# Fitting an antibody Fv to ribosomal protein bL27

The surface this Fv covered on large ribosomal subunit protein bL27 centered on a proline-glycine-leucine loop running into a short strand. A pair of threonines lay to one side, and a histidine, an arginine and a phenylalanine to the other.

Target: MGIKAFGGQTISAGSIIVRQRGTRFHPGLNVGCGKDHTLFATTDGKVEFTTGGAKGRKFVNVVSA

Starting design: VH: QVQLVESGGGLVKPGGSLRLSCAASGFPFSKYIMTWIRQAPGQGLEWVSYIFPQSRKTYYADSVKGRFTISRDNAKNSLFLQMNSLRVEDTAVYYCARQYNLQVIDVWGQGTTVTVSS VL: DIQMTQSPSSLSASVGDRVTITCRASQSVSWFVNWYQQKPGKAPKLLIYATYIDQSGVPSRFSGSGSGTDFTLTISSLQPEDFATYYCQQLDSSGQYTFGQGTRLEIK

Computed backbone of the complex, before any changes:
Amino acid sequence: MGIKAFGGQTISAGSIIVRQRGTRFHPGLNVGCGKDHTLFATTDGKVEFTTGGAKGRKFVNVVSA
Amino acid sequence: QVQLVESGGGLVKPGGSLRLSCAASGFPFSKYIMTWIRQAPGQGLEWVSYIFPQSRKTYYADSVKGRFTISRDNAKNSLFLQMNSLRVEDTAVYYCARQYNLQVIDVWGQGTTVTVSS
Amino acid sequence: DIQMTQSPSSLSASVGDRVTITCRASQSVSWFVNWYQQKPGKAPKLLIYATYIDQSGVPSRFSGSGSGTDFTLTISSLQPEDFATYYCQQLDSSGQYTFGQGTRLEIK
Repeated sequence: MGIKAFGGQTISAGSIIVRQRGTRFHPGLNVGCGKDHTLFATTDGKVEFTTGGAKGRKFVNVVSA
Repeated sequence: QVQLVESGGGLVKPGGSLRLSCAASGFPFSKYIMTWIRQAPGQGLEWVSYIFPQSRKTYYADSVKGRFTISRDNAKNSLFLQMNSLRVEDTAVYYCARQYNLQVIDVWGQGTTVTVSS
Repeated sequence: DIQMTQSPSSLSASVGDRVTITCRASQSVSWFVNWYQQKPGKAPKLLIYATYIDQSGVPSRFSGSGSGTDFTLTISSLQPEDFATYYCQQLDSSGQYTFGQGTRLEIK
């Protein structure tokens, strides 16, 4: 379990970014979430980690390079 | 500013065909999952289909599988829905929509109306 | 295969009231439920995604909560412009999007 791609890393659609047991990281822009809570890119781009919301939740995003 | 504009709706008899188009602007269309959602008169929302941006992998609701084909032209920022073997129950307003991610629909067009009747 | 059942189907309330709309999934598939608002004659718009997170530009009186199979949308002080139909939505494990049947909120 863990982070499989770092912030700033260029990745391809379908690539796994995070494997996790719960929702420690939430899907943000252009990120899918599987039944097992795995986060994966839905498009080519660059990985970005952000914090948002009132509770400071962590998000994984895929943004344009 | 993000815009989605649907076209191609109209009146068609059962068994007929119709092709819907959606022109997108104001965002990098080729990076987003795009979807069609429909709403029959006086009824709730029903998902129809979505298509991935690069792989073009497609998913369909069971009610339309085999009859409808979603497609996209990333060079022209356009989304399409080819509707064949139309039935009366396909009568609805059809919305083009952009997905923020796999789970969430964040931008909707104004819709185009399809009426299937004899 | 997952059904989303909203309660109530329709509701009348007065300006200033606290309103709660519930959405029940037939099985727990995801912790993520999204809420949409649709005013008469208009396209839906996103209010809340991932159960709790307000879309940008959504008034603070809207909030979401829930887990497992039970989810709620709350309007803390109803305004005249909140007269609309509200839909919950989720994505199931087979890749199918499912919407609740809608809750029509009417002003009294």

All structures and binding changes here were computed, not measured. Binder residues carry H: (heavy) or L: (light), target residues have no prefix, and numbering is sequential along each chain.

## 1. H:Q54→S, H:Y100→D

This pair was flagged for a large predicted affinity loss against the starting design. H:Q54 in CDR-H2 had hydrogen-bonded to T43, while H:Y100 in CDR-H3 lay against G28 and L29 and bonded to the L29 and N30 backbone. The mutant docked differently, with serine at E48 and aspartate at G52 and G53. Losing the aromatic ring plausibly helped dislodge it.

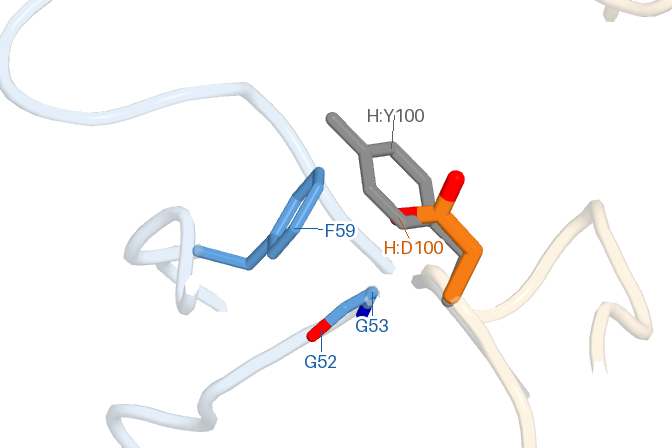
H:Y100→D near G52, G53 and F59, with the old binder overlaid on the new pose (old side chain gray, new orange, target blue). In every panel, a dashed line is a polar contact in that particular model; the text follows the consensus of the predictions, so the two can differ.

## 2. H:F52→N, L:Y52→W

Here the two mutations sharply lowered predicted binding. H:F52 had rested on T42 and L:Y52 on R57, but the mutant could not be placed reliably. Either lost nonpolar contact in CDR-H2 or extra bulk in CDR-L2 could have been responsible.

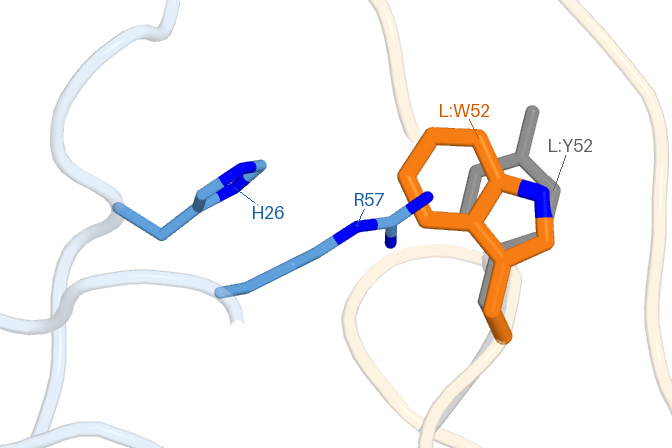
L:Y52→W near H26 and R57, overlaid on the earlier pose.

## 3. H:F52→L, H:Y100→P, H:N101→P

Modeling suggested that these mutations greatly loosened binding relative to the current lead. No dependable arrangement emerged. Besides the aromatic contacts of H:F52 and H:Y100, the lead had H:N101 bonded to the P27 and G28 backbone. Proline lacks an amide hydrogen and restricts the chain, so two in a row probably suited this backbone recognition poorly.

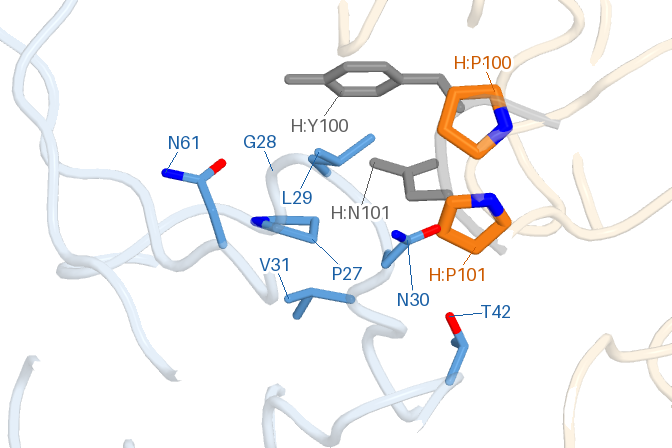
H:Y100→P and H:N101→P beside P27 through V31, overlaid on the earlier pose.

## 4. H:I33→R, H:P53→Q

The predicted consequence of this pair was much weaker binding. H:I33 had sat against T42, with H:P53 just brushing T42 and T43, and the mutant found no convincing placement. Longer polar side chains may have crowded the threonines.

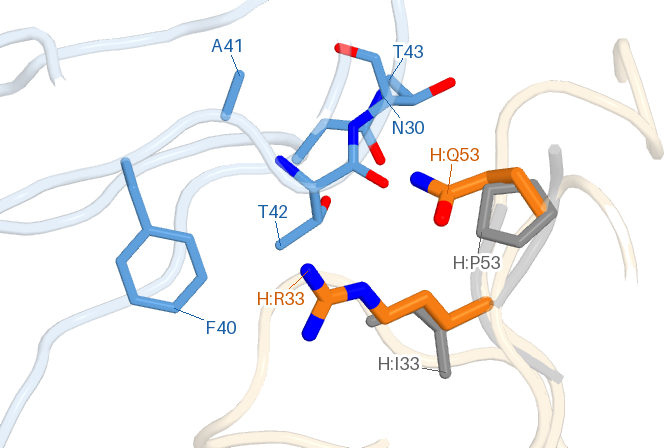
H:I33→R and H:P53→Q near F40, T42 and T43, overlaid on the earlier pose.

## 5. H:K31→S, L:S93→G

With these mutations, the binder was predicted to bind more readily. In CDR-H1, H:S31 kept the lysine's backbone hydrogen bond to T43, settled against that residue and added a bond to S64. In CDR-L3, glycine only grazed K35, where L:S93 had made fuller contact. The compact H:S31 may have fitted better, though neither change was tested alone. This mutant became the current lead.

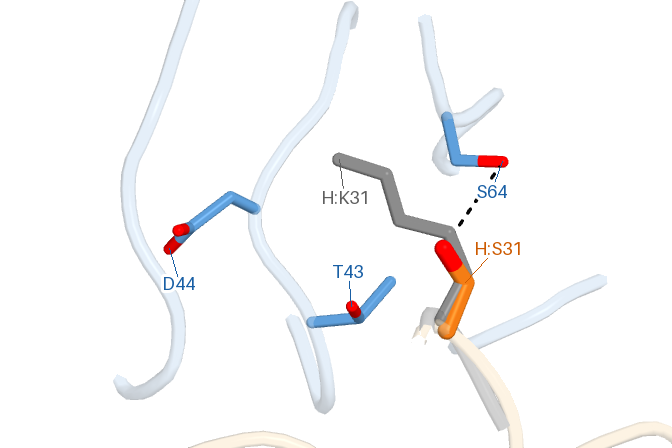
H:K31→S beside T43, D44 and S64.

## 6. H:Q54→K, H:Y100→R

The complex bearing this pair was predicted to be far looser than the current lead's. H:K54 traded its hold on T43 for contact with A13 and a salt bridge to D44. H:R100 still touched L29 and paired with the N30 backbone, but lost the G28 contact and the L29 hydrogen bond. The H:S31 backbone bond to T43 went too. The salt bridge apparently could not repay those losses.

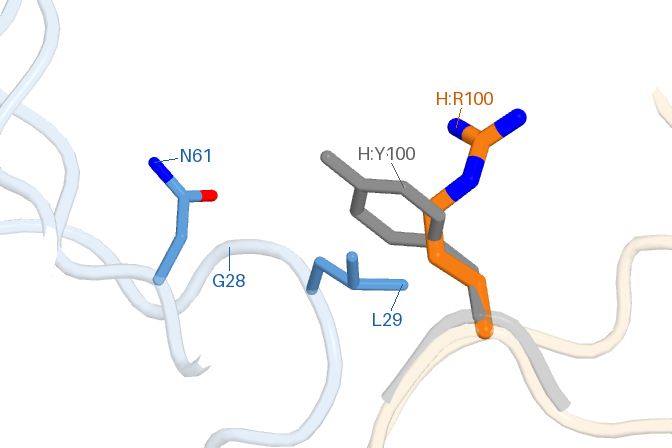
H:Y100→R beside G28, L29 and N61.

## 7. H:Q103→L, L:S30→D, L:W31→V

This set was flagged for a predicted affinity gain. H:L103 gave up glutamine's bond to the C33 backbone and leaned on P27, a natural nonpolar partner. Neither CDR-L1 residue had held a steady contact in the current lead, but now L:D30 hydrogen-bonded to H37 and L:V31 skimmed H26. The P27 and H37 contacts may both have helped. All three mutations were carried forward.

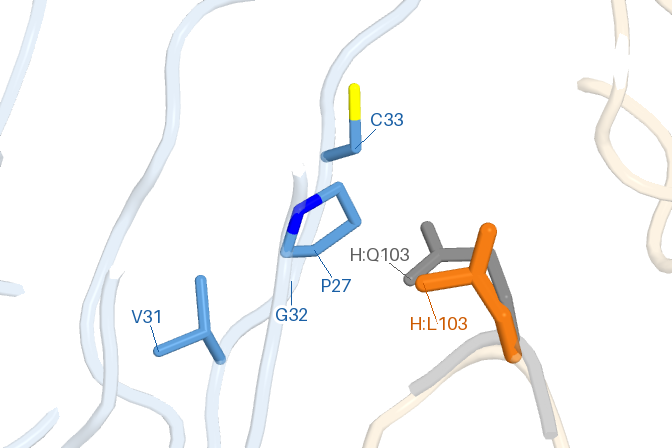
H:Q103→L beside P27, V31, G32 and C33.

## 8. H:Q54→D, L:D30→S

Here the pair lowered predicted binding steeply. It replaced the side chains bonded to T43 and H37, and the mutant's docking was uncertain. Weakening heavy- and light-chain footholds together may have been too much.

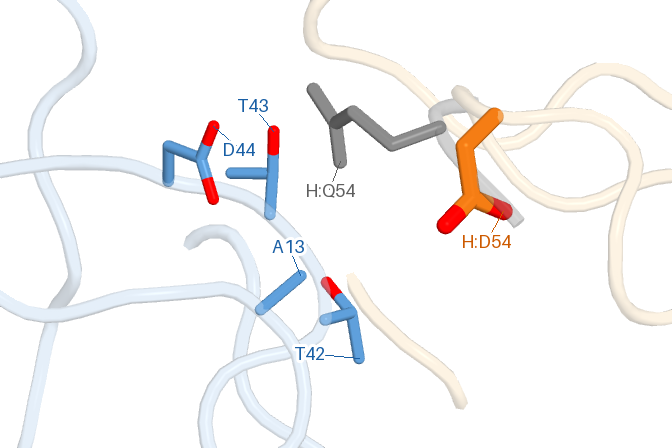
H:Q54→D near A13, T43 and D44, overlaid on the earlier pose.

## 9. H:Y32→Q, H:Y100→Q, H:L103→H

The modeled complex suggested that these mutations loosened binding greatly. The old residues had covered P27, G28 and L29. The binder shifted, leaving H:Q32 at T51, H:Q100 at G53 and H:H103 without a stable partner, while L:F32 lost T23. Polar replacements probably offered the loop too little nonpolar surface.

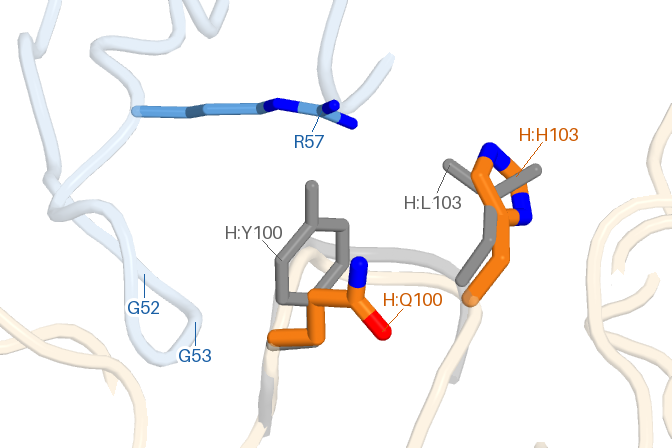
H:Y100→Q and H:L103→H with G52, G53 and R57, the old binder overlaid on the new pose.

## 10. H:S31→V, H:N101→F, L:Y52→L

The expected consequence of this trio was severely weakened binding. The lead's residues had engaged T43, the P27 loop with V31, and R57, respectively, whereas the mutant had no trustworthy fit. H:F101 was a reasonable suspect, since a phenyl ring cannot replace an amide's hydrogen bonds.

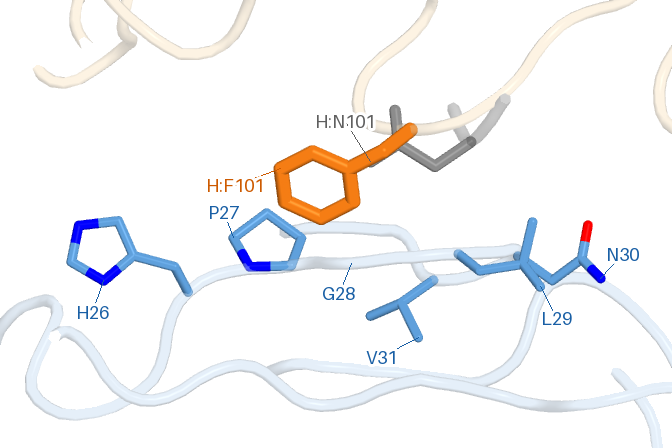
H:N101→F beside H26 through V31, overlaid on the earlier pose.

## 11. H:S31→N, H:Y100→F, L:D30→E

Carrying these mutations, the binder was predicted to bind far less readily. H:F100 kept the ring contacts and N30 pairing but lost the bond to the L29 backbone. H:N31 bonded to T43 and S64 in place of serine's backbone bond and packing at T43, and L:E30 still reached H37. These modest differences did not fully explain so large a drop.

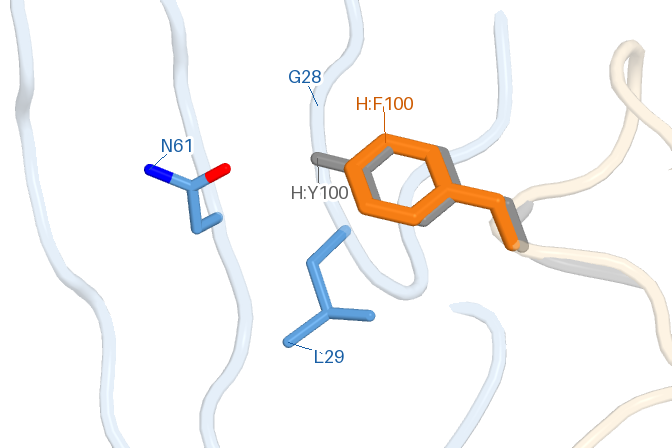
H:Y100→F beside G28, L29 and N61.

## 12. H:N101→Y, H:L102→T, L:V31→S

The complex with these mutations was expected to be much looser than the current lead's. H:N101 had gripped the loop backbone, H:L102 had paired with the V31 backbone and covered G32, and L:V31 had scarcely met H26. No reliable pose remained. A bulky tyrosine beside a β-branched threonine may have distorted CDR-H3.

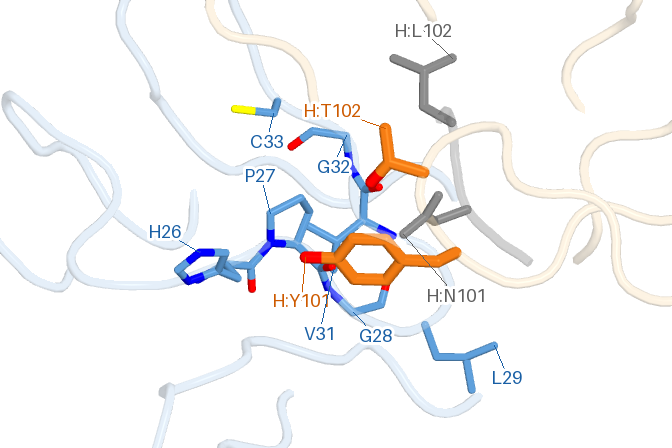
H:N101→Y and H:L102→T near P27, G28, V31 and G32, overlaid on the earlier pose.

## 13. H:S31→T, H:Q54→D, L:F32→Y

This set was flagged as about neutral for predicted affinity. H:T31 touched T43 without the backbone bond, and H:D54 left T43, only grazing A13. L:Y32 kept P27 and exchanged T23 for contact and a hydrogen bond with H26, perhaps offsetting those losses. H:Q54→D, also in mutant 8, was thus tolerable in some company. The current lead stayed.

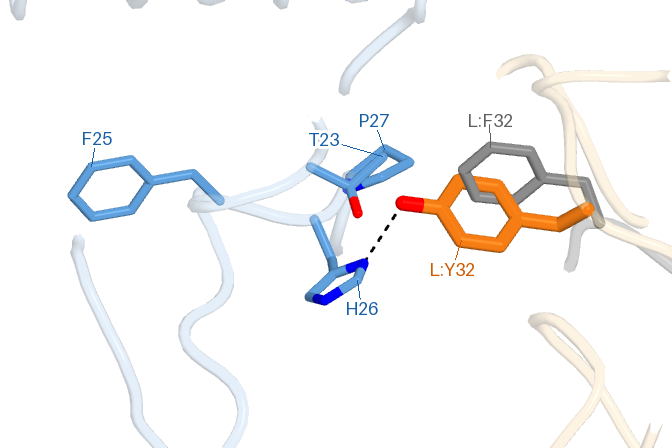
L:F32→Y beside T23, F25, H26 and P27.

## 14. H:Y32→T, H:N101→L, H:L103→R

Here the three mutations cut predicted binding heavily. All replaced residues that had held the P27–L29 loop, and the mutant could not be docked with confidence. Leucine, like the other replacements for H:N101, lacked the small amide that this backbone seemed to favor.

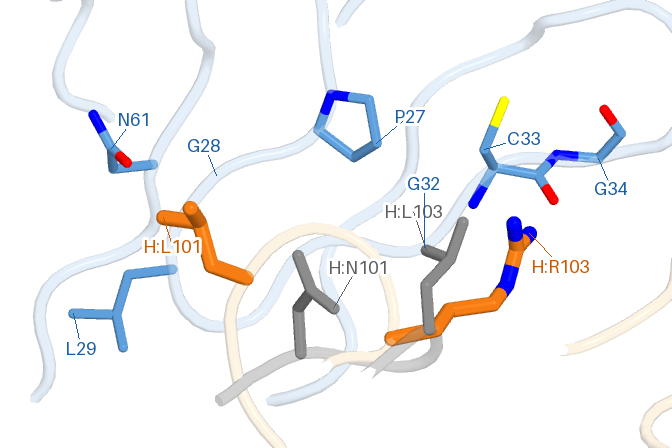
H:N101→L and H:L103→R near P27, G28, L29 and C33, overlaid on the earlier pose.

## 15. H:Q99→N, H:L102→Q, L:Y52→D

The modeled complex suggested that these mutations tightened binding over the current lead. H:Q102 kept leucine's V31 and G32 contacts and added a hydrogen bond to the C33 backbone. Where tyrosine had simply rested on R57, L:D52 formed a salt bridge, tucked against G53 and A54, and bonded to the A54 backbone. Neither H:Q99 nor H:N99 touched the target consistently.

Elsewhere, H:F52 gained F40 and L:F32 gained R57 and F59, while H:Y32 lost L29 and L:F32 lost T23. Better polar complementarity was a plausible cause, but no mutation was isolated. All three were kept.

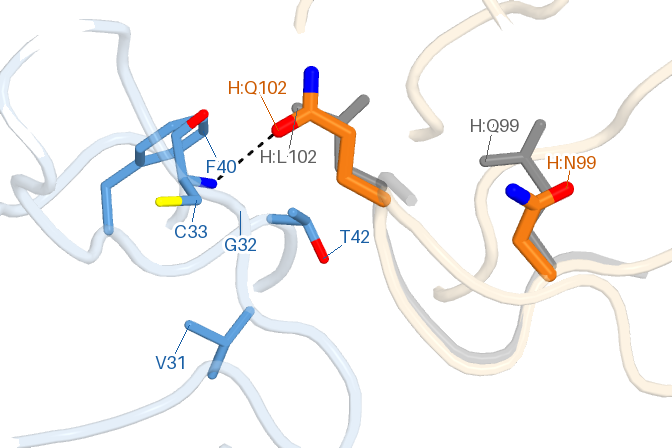
H:L102→Q and H:Q99→N with V31, G32, C33, F40 and T42.

## What the predictions favored

Mutant 15, which also carried the mutations of mutants 5 and 7, was the best design. It had a confidently modeled interface and far better predicted binding than the start.

Final design: VH: QVQLVESGGGLVKPGGSLRLSCAASGFPFSSYIMTWIRQAPGQGLEWVSYIFPQSRKTYYADSVKGRFTISRDNAKNSLFLQMNSLRVEDTAVYYCARNYNQLVIDVWGQGTTVTVSS VL: DIQMTQSPSSLSASVGDRVTITCRASQSVDVFVNWYQQKPGKAPKLLIYATDIDQSGVPSRFSGSGSGTDFTLTISSLQPEDFATYYCQQLDGSGQYTFGQGTRLEIK

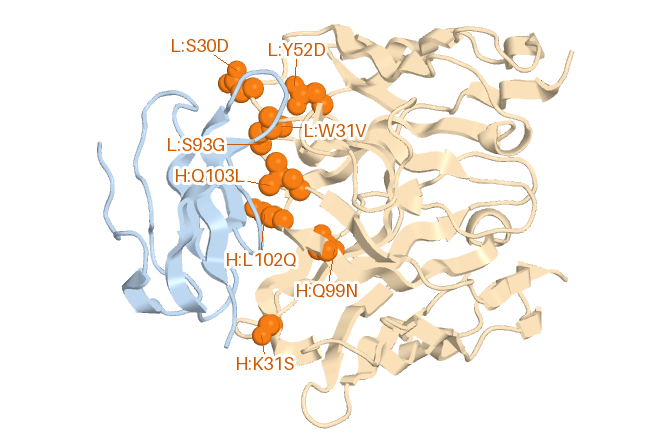
The final complex, with the target pale blue, the binder pale orange and side chains that differ from the start as orange spheres.

The predictions favored a CDR-H3 that followed the target from P27 to C33: tyrosine at H:100, a small amide at H:101, glutamine at H:102 and a nonpolar residue at H:103. Around T42 and T43, they favored a small H:S31, hydrophobic H:I33 and H:F52, and a hydrogen-bonding H:Q54. On the light chain, they favored aspartates at L:30 and L:52 facing H37 and R57, with L:F32, L:A50 and L:I53 against F59.

The main thing to avoid was replacing H:Y100 or H:N101, since every mutant that did so had far weaker predicted binding. Mutants that removed the H:F52 ring or put long polar residues beside T42 also fared badly. Because mutations always came in groups, these position-by-position preferences remained inferences.